# Fitting a helical minibinder to the loops of a flavodoxin

How do you grip a surface made mostly of loops? That was the problem posed by this site on the flavodoxin of Spironucleus salmonicida, where aromatic rings, serine hydroxyls, backbone groups and charges of both signs lay close together. A binder had to cover the oily parts without leaving the polar ones stripped of water and short of a partner.

The target had this sequence: MIQIIYSSQLGKTKSVANKLFKLLKGANINVSEPISSKNIKQEQMNQDFIYLTSTFFDGDHPSSARKGGLLFAQTDQLKDLVKHKKFAVFGIGSSSHKKYNQASINADKIFAQLGGQRMIDLVKFDRASKDNIEDVLNKWVESISEKFK

We began with this 73-residue minibinder: SLEERIARKAFREFVEKNKGKSVEEKHKLMEAAFYALARELKKQGFSKRTIRYSVMILESILNEYIAALRRQQ

A model of the two together, with the target as the first chain:
């Protein structure tokens, strides 16, 4: 039983989360429909989870990318629900700036600090690479199937 | 949308300004383009929201541009 959670700007990370959902269902993995981090509630946090977020440049280089994906992890009512949950983070970013994948790095660190059990090391996808995100997602599905048993 | 028009104009300017440069030279110049667009929009009095979305759209367009160029090589 795995909850897919995403934080998205411009719909890009939502699209990746929906593709991941279809791949996980096709692999017979028990997953809940993807939900935005801004809409997640206490009843949805009774599950192990996987988190997808993106880092975008926000106009001032010293400023971190928008932390939309960390909002649910920073609320007091959500902190205890990460504790003891198995988790994995998938980051989407651009190597064009120094804060490459910073939102996903922050989320991965915070979930571990809150007592979550990291099952797969943070995956950092670079939008500027020639890499095929579908190949990366397929590999991640295999890891999820193996590690989230 | 206004932010999309702003970003596409900045993209066209980036492509023209950097014509003839290698893919890797263009990639290294993207961050400066983000800062330049943000500074210009701030000077013109645009809201923080408009600046943020315009730069995010530009970043998305430029990443796709660089990725496409890399696939051609």
């Amino acid at each position: 039983m795995i909850q897919i959670i995403y934080s998205s700007q411009l719909g890009k990370t939502k699209s990746v989360a929906n593709k991941l959902f279809k791949l996980l269902k096709g692999a017979n993995i028990n997953v809940s429909e993807p939900i935005s981090s801004k809409n997640i509630k206490q009843e949805q946090m009774n599950q192990d989870f996987i988190y997808l977020t993106s880092t975008f440049f926000d106009g001032d280089h010293p400023s971190s990318a928008r932390k939309g994906g960390l909002l649910f992890a920073q609320t007091d009512q959500l902190k205890d629900l990460v504790k003891h949950k198995k988790f994995a983070v998938f980051g989407i970013g651009s190597s064009s700036h120094k804060k490459y994948n910073q939102a996903s790095i922050n989320a991965d660190k915070i979930f571990a600090q809150l007592g979550g059990q990291r099952m797969i090391d943070l995956v950092k996808f670079d939008r500027a690479s020639k890499d095929n995100i579908e190949d990366v997602l397929n590999k991640w599905v295999e890891s999820i199937s193996e590690k989230f048993k | 949308s206004l932010e999309e028009r702003i970003a596409r104009k900045a993209f066209r300017e980036f492509v023209e300004k950097n014509k003839g440069k290698s893919v890797e030279e263009k990639h290294k110049l993207m961050e400066a383009a983000f800062y330049a667009l943000a500074r210009e929009l701030k000077k013109q009095g645009f809201s923080k929201r408009t600046i943020r979305y315009s730069v995010m759209i530009l970043e998305s367009i430029l990443n796709e541009y660089i990725a496409a160029l890399r696939r051609q090589q």

Every structure and binding outcome you will meet here came from computation, and none was measured.

At the outset, the binder's second helix lay against target Phe57 and the stretch from Ser95 to His97. Its third helix reached from target Gln9, Leu10 and Lys12, past Phe56, to Arg127, Ala128 and Lys130. At each step a script made a pair of swaps in the best design so far, which we will call the reference.

## 1. His27 to Asp, Phe34 to Leu

We start in the binder's second helix, where swapping His27 to Asp and Phe34 to Leu reduced predicted binding. His27 had hydrogen-bonded to target Ser95 and rested against Ser95 and Ser96, while Phe34 had leaned on target Phe57. The variant could not be placed reliably, so its new contacts were unknown. Giving up both rings may have cost useful surface, and the starting design remained the reference.

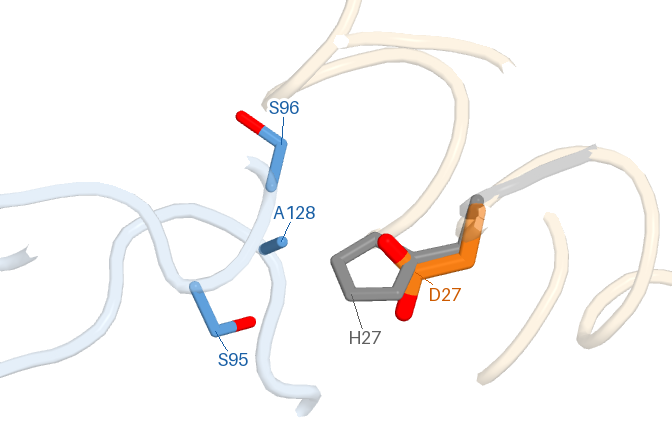
His27 to Asp near target Ser95, Ser96 and Ala128, overlaid on the earlier pose, with the old side chain gray, the new one orange and target residues blue. Only one of the repeated predictions is pictured each time, with dashes for its possible hydrogen bonds; the text counts only contacts that most of the models share.

## 2. Met30 to Tyr, Glu59 to Leu

For Met30 to Tyr with Glu59 to Leu, the predicted effect was negative. Binder Met30 had touched target Ser96. Glu59, in the third helix, had lain against target Phe56 and hydrogen-bonded to His97 and the Phe57 backbone. No dependable pose emerged, but a leucine side chain cannot form those bonds, and tyrosine may have been an awkward substitute for flexible methionine.

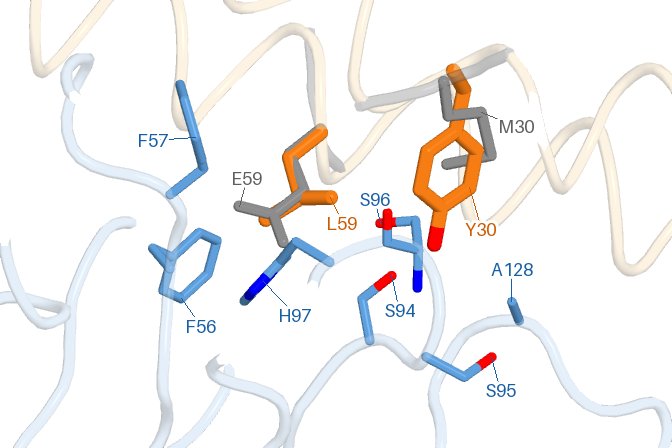
Glu59 to Leu and Met30 to Tyr, overlaid on the earlier pose near target Phe56, Phe57, Ser96 and His97.

## 3. Glu31 to Phe, Glu64 to Met

Next came Glu31 to Phe and Glu64 to Met, and predicted binding was reduced. Binder Glu31 had rested on target His97, and Glu64 had formed a salt bridge with target Lys12. Replacing both acids with oily groups may have suited these polar neighbours poorly, though the variant's position was too uncertain to show it.

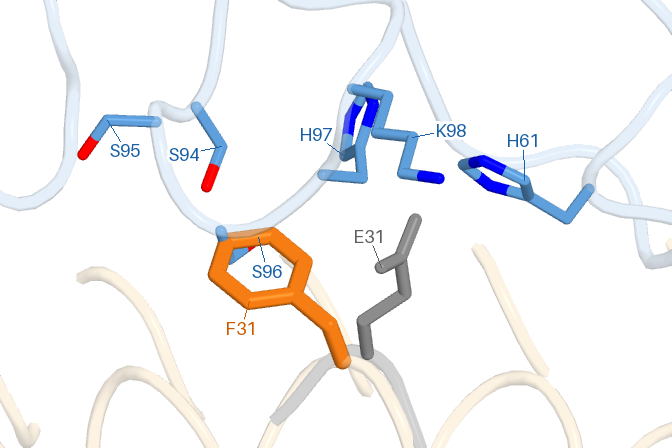
Glu31 to Phe, superimposed on the earlier pose beside target Ser96, His97 and Lys98.

## 4. Ala38 to Gly, Arg70 to Glu

Swapping Ala38 to Gly and Arg70 to Glu had a negative predicted effect. Binder Ala38 had no consistent partner, whereas Arg70 had hydrogen-bonded to the backbone of target Ala128. Glutamate cannot donate a hydrogen bond as arginine does, and glycine tends to loosen a helix. Either could have mattered, and there was no trustworthy pose to consult.

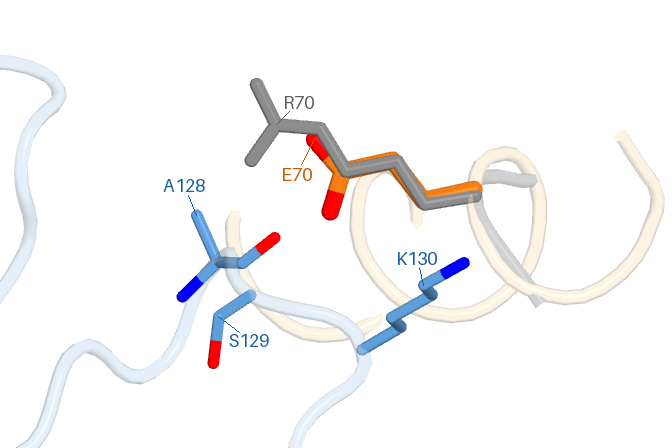
Arg70 to Glu, overlaid on the earlier pose beside target Ala128, Ser129 and Lys130.

## 5. Glu31 to His, Ala67 to Leu

With Glu31 to His and Ala67 to Leu, predicted binding was reduced. In the reference, binder Glu31 met target His97, and Ala67 sat against target Ala128. Two alanines in contact suggest a close approach, which leucine might have obstructed. That remained a guess, since the variant found no clear placement.

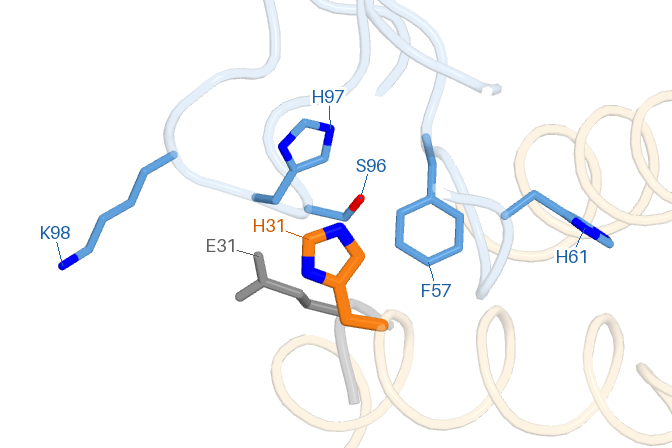
Glu31 to His with target Phe57, Ser96 and His97.

## 6. Arg52 to Asp, Asn63 to Arg

The predicted effect of Arg52 to Asp and Asn63 to Arg was negative. Binder Arg52 had no regular contact, but Asn63 had hydrogen-bonded to target Ser94 and lain against Arg127. The new geometry was unresolved, although putting one arginine beside another could have brought both crowding and repulsion.

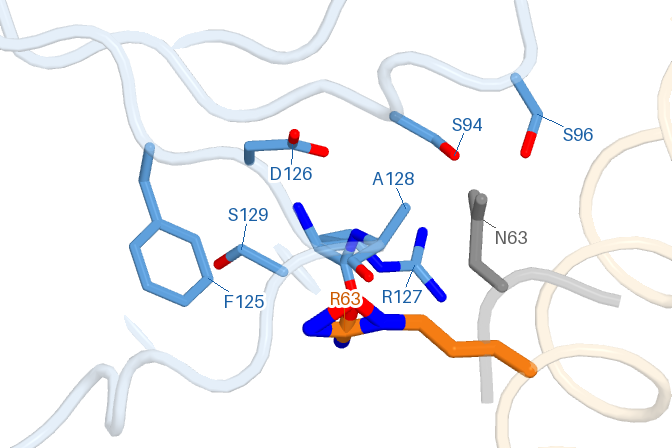
Asn63 to Arg with target Ser94, Asp126, Arg127 and Ala128.

## 7. Glu59 to His, Asn63 to His

Swapping both Glu59 and Asn63 to His reduced predicted binding. These binder residues, a helical turn apart, had supplied hydrogen bonds to target Phe57, His97 and Ser94. Histidine can hydrogen-bond too, but its rigid ring may have presented the atoms in unsuitable places. The model offered no convincing arrangement to check.

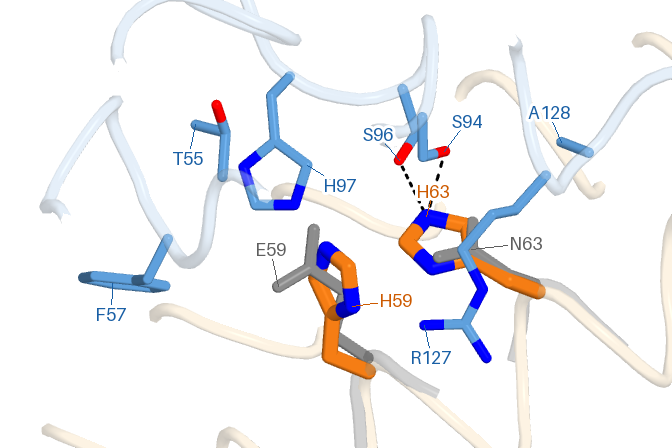
Glu59 to His and Asn63 to His with target Phe57, Ser94, His97 and Arg127.

## 8. Arg52 to Tyr, Glu64 to Phe

Arg52 to Tyr was paired with Glu64 to Phe, and the predicted effect was negative. Binder Arg52 had no lasting contact to lose, while phenylalanine could not reproduce Glu64's salt bridge to target Lys12. With the pose in doubt, the lost charges could not be separated from the added bulk. The starting design was still the reference.

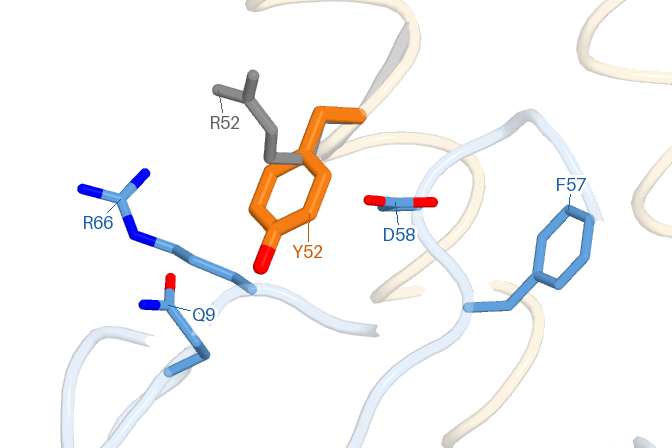
Arg52 to Tyr, laid over the earlier pose near target Gln9, Phe57 and Asp58.

## 9. Glu31 to Pro, Phe34 to Arg

Swapping Glu31 to Pro and Phe34 to Arg improved predicted binding. Where binder Glu31 had rested on target His97, Pro31 now touched Ser96. Binder Phe34 had leaned on target Phe57, but Arg34 lay against His97 and hydrogen-bonded to it.

Notice what was given up: binder Tyr35 and Val55 left target Phe57, and binder Glu59 left Phe56. A well-placed polar interaction may have outweighed that packing, with compact proline making room for arginine. Proline usually strains a helix, however, and neither swap was tested alone. Both were carried into the new reference.

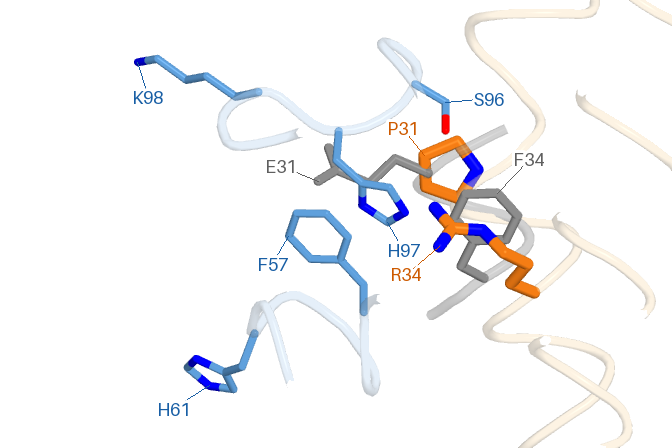
Phe34 to Arg and Glu31 to Pro with target Phe57, Ser96 and His97.

## 10. Asn63 to Lys, Ala67 to Leu

Predicted binding was sharply reduced by Asn63 to Lys with Ala67 to Leu. Binder Asn63 had engaged target Ser94 and Arg127, and Ala67 had touched Ala128. No reliable complex resulted. The pair echoed earlier steps, suggesting that positive charge beside target Arg127, bulk beside Ala128, or both were unwelcome.

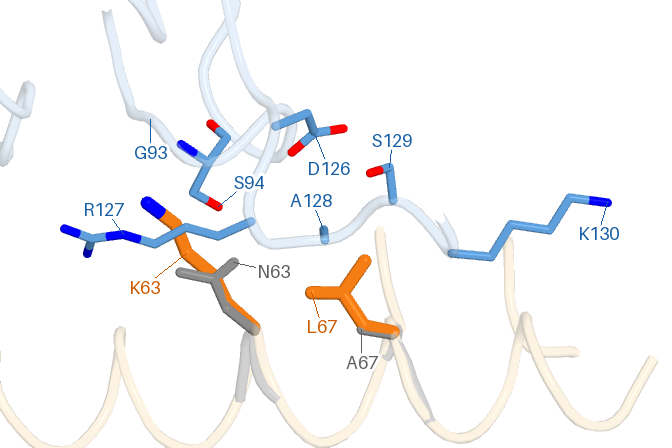
Asn63 to Lys and Ala67 to Leu, overlaid on the earlier pose near target Ser94, Arg127 and Ala128.

## 11. Met30 to Thr, Asn63 to Gln

Met30 to Thr and Asn63 to Gln had a strongly negative predicted effect. Threonine may have been too short to keep binder Met30's contact with target Ser96. Glutamine retained Asn63's amide but added a carbon, perhaps overshooting target Ser94. Both explanations were inferences, because the variant's placement was uncertain.

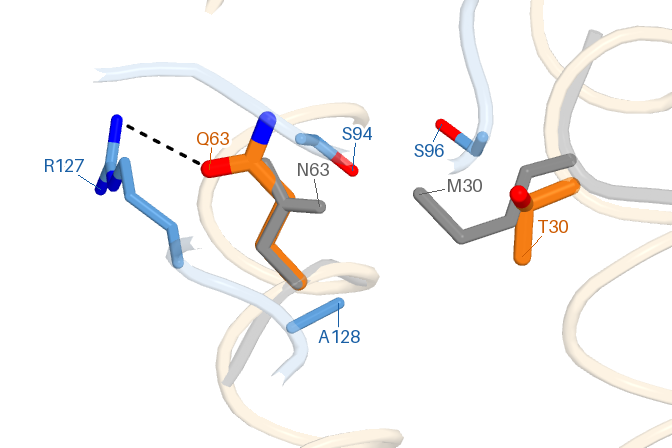
Asn63 to Gln and Met30 to Thr with target Ser94, Ser96, Arg127 and Ala128.

## 12. Ser60 to Thr, Asn63 to Asp

With Ser60 to Thr and Asn63 to Asp, predicted binding was greatly improved. Binder Ser60 had only grazed target Lys12, and Thr60 brushed Leu10, Lys12, Phe56 and Arg127. Asp63 kept asparagine's hydrogen bond to target Ser94, nestled against Ser94, Arg127 and Ala128, and added a salt bridge to Arg127.

Binder Glu59 also gained a salt bridge to that arginine and contact with Ser94, while binder Glu64 lost its bridge to Lys12. Aspartate offers negative charge in nearly the shape of asparagine, which plausibly explained the gain, although threonine's share was not isolated. This design became the reference.

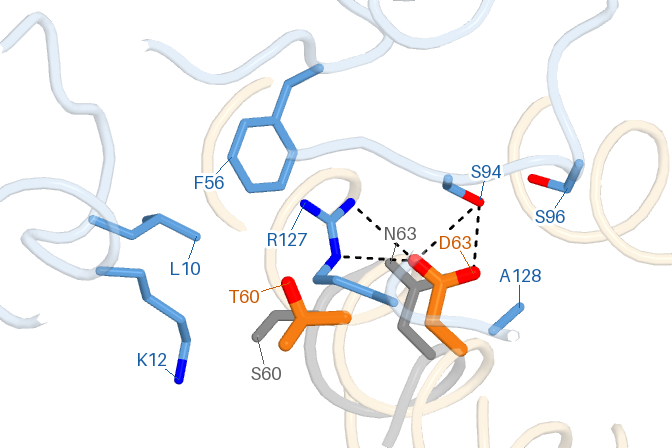
Asn63 to Asp and Ser60 to Thr with target Leu10, Lys12, Phe56, Ser94 and Arg127.

## 13. Arg34 to Lys, Glu59 to Asp

Swapping Arg34 to Lys and Glu59 to Asp reduced predicted binding substantially. By now binder Arg34 lay against target Phe57 and His97 and hydrogen-bonded to Ser96 and His97, and lysine kept all of that. Asp59 retained the bridge to target Arg127, but lost glutamate's contacts with Ser94 and His97, bonding instead to the Phe57 backbone.

Elsewhere, binder Pro31, Ala38 and Val55 gained contacts, and binder Arg71 lost a hydrogen bond to the backbone of target Asp131. The shorter acid may have failed to span its partners, though a cost from lysine could not be excluded.

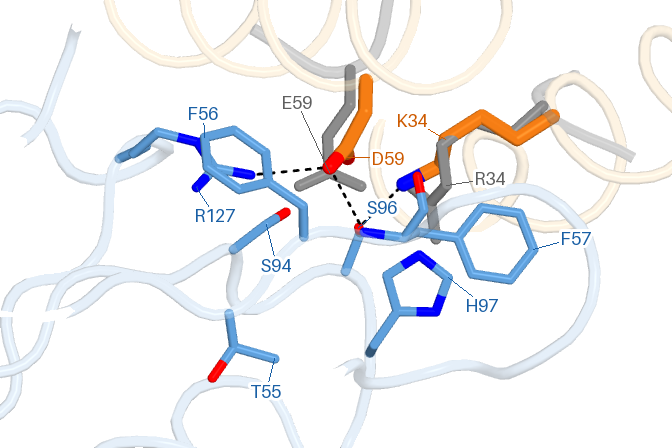
Glu59 to Asp and Arg34 to Lys with target Phe57, Ser94, Ser96, His97 and Arg127.

## 14. Glu64 to Asp, Ile66 to Val

Glu64 to Asp and Ile66 to Val left predicted binding essentially unchanged. Neither acid at binder position 64 had a steady partner. Val66 only skimmed target Ala128, where isoleucine had sat snugly, while binder Glu59 and Thr60 settled against target Phe56. These small shifts may have balanced out, and the reference was retained.

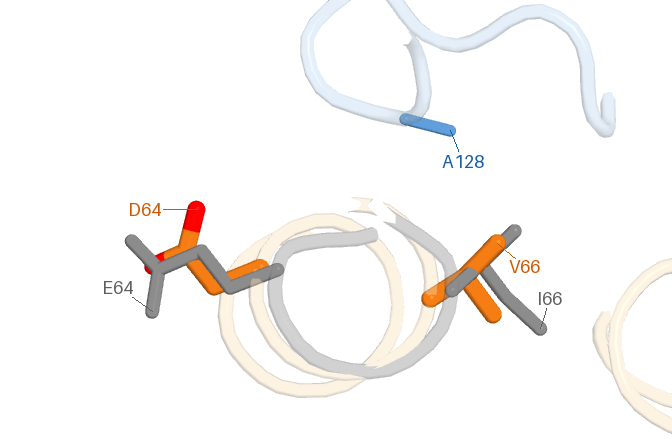
Ile66 to Val and Glu64 to Asp, with target Ala128.

## 15. Ser1 to Asn, Glu3 to Gly

After Ser1 to Asn and Glu3 to Gly, predicted binding was about the same. These residues, at the binder's tip and in its first helix, had no persistent target contact before or after. Neither swap was carried forward.

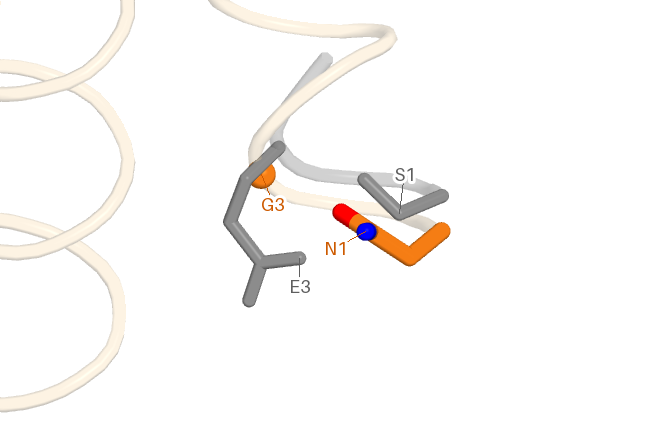
Ser1 to Asn and Glu3 to Gly, with no target residue near enough to draw.

## 16. Thr60 to Val, Asp63 to Gln

The predicted effect of Thr60 to Val with Asp63 to Gln was strongly negative. Binder Val60 made firmer contact with target Lys12 and Phe56 than threonine had. Gln63 still touched target Ser94, Arg127 and Ala128, but lost the hydrogen bond to Ser94 and traded the Arg127 salt bridge for a hydrogen bond.

Binder Glu64 recovered its bridge to Lys12, yet Arg34 parted from target His97 and Glu59 from Ser94. Extra packing apparently could not make up for the disturbed polar network, and the reference stood.

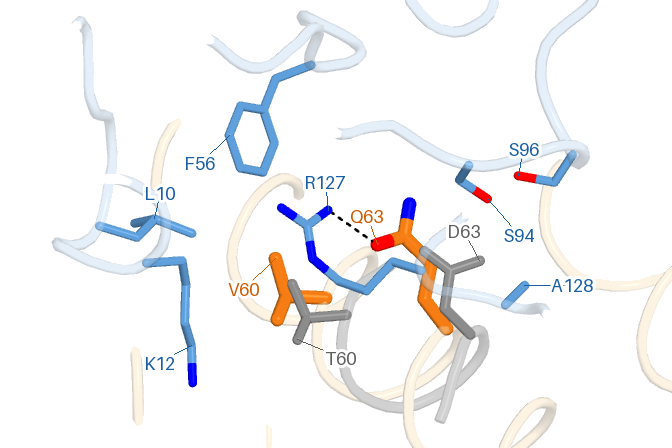
Asp63 to Gln and Thr60 to Val with target Lys12, Phe56, Ser94 and Arg127.

## What this target asked of a binder

The best design came from step 12, with predicted binding greatly improved over the start and a confidently modelled interface. It carried Glu31 to Pro, Phe34 to Arg, Ser60 to Thr and Asn63 to Asp.

Its sequence was: SLEERIARKAFREFVEKNKGKSVEEKHKLMPAARYALARELKKQGFSKRTIRYSVMILETILDEYIAALRRQQ

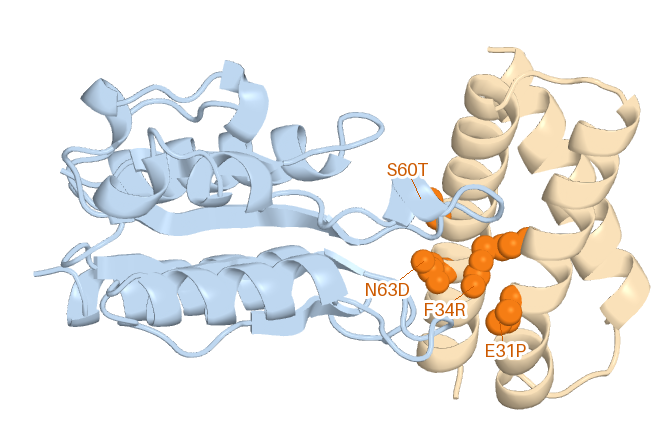
The whole final complex, with the target pale blue, the binder pale orange and side chains that differ from the start as orange spheres.

So what should you take away? Above all, the predictions favored acids of the appropriate length around target Arg127: a short aspartate at binder position 63, also bonded to Ser94, and a longer glutamate at 59, also reaching His97. They favored arginine at binder position 34, facing target Ser96 and His97, together with compact Pro31 and Thr60.

Around that centre, binder His27 and Met30 covered the target's serine loop, and Tyr53, Met56 and Ile57 supplied hydrophobic contact with target Leu10. Binder Arg52 paired with target Asp58, Ile66 and a small Ala67 met target Ala128, and Arg70 and Arg71 bonded to the backbone of that same loop. Several of these residues were never varied, so their importance was untested.

The predictions argued against positive or longer side chains at binder position 63, against leucine, histidine or aspartate at 59, and against leucine at 67, always with the caution that swaps came in pairs. They tolerated modest trimming at 64 and 66, and mostly favored matching both the charge and the reach of each side chain to the target's polar loops.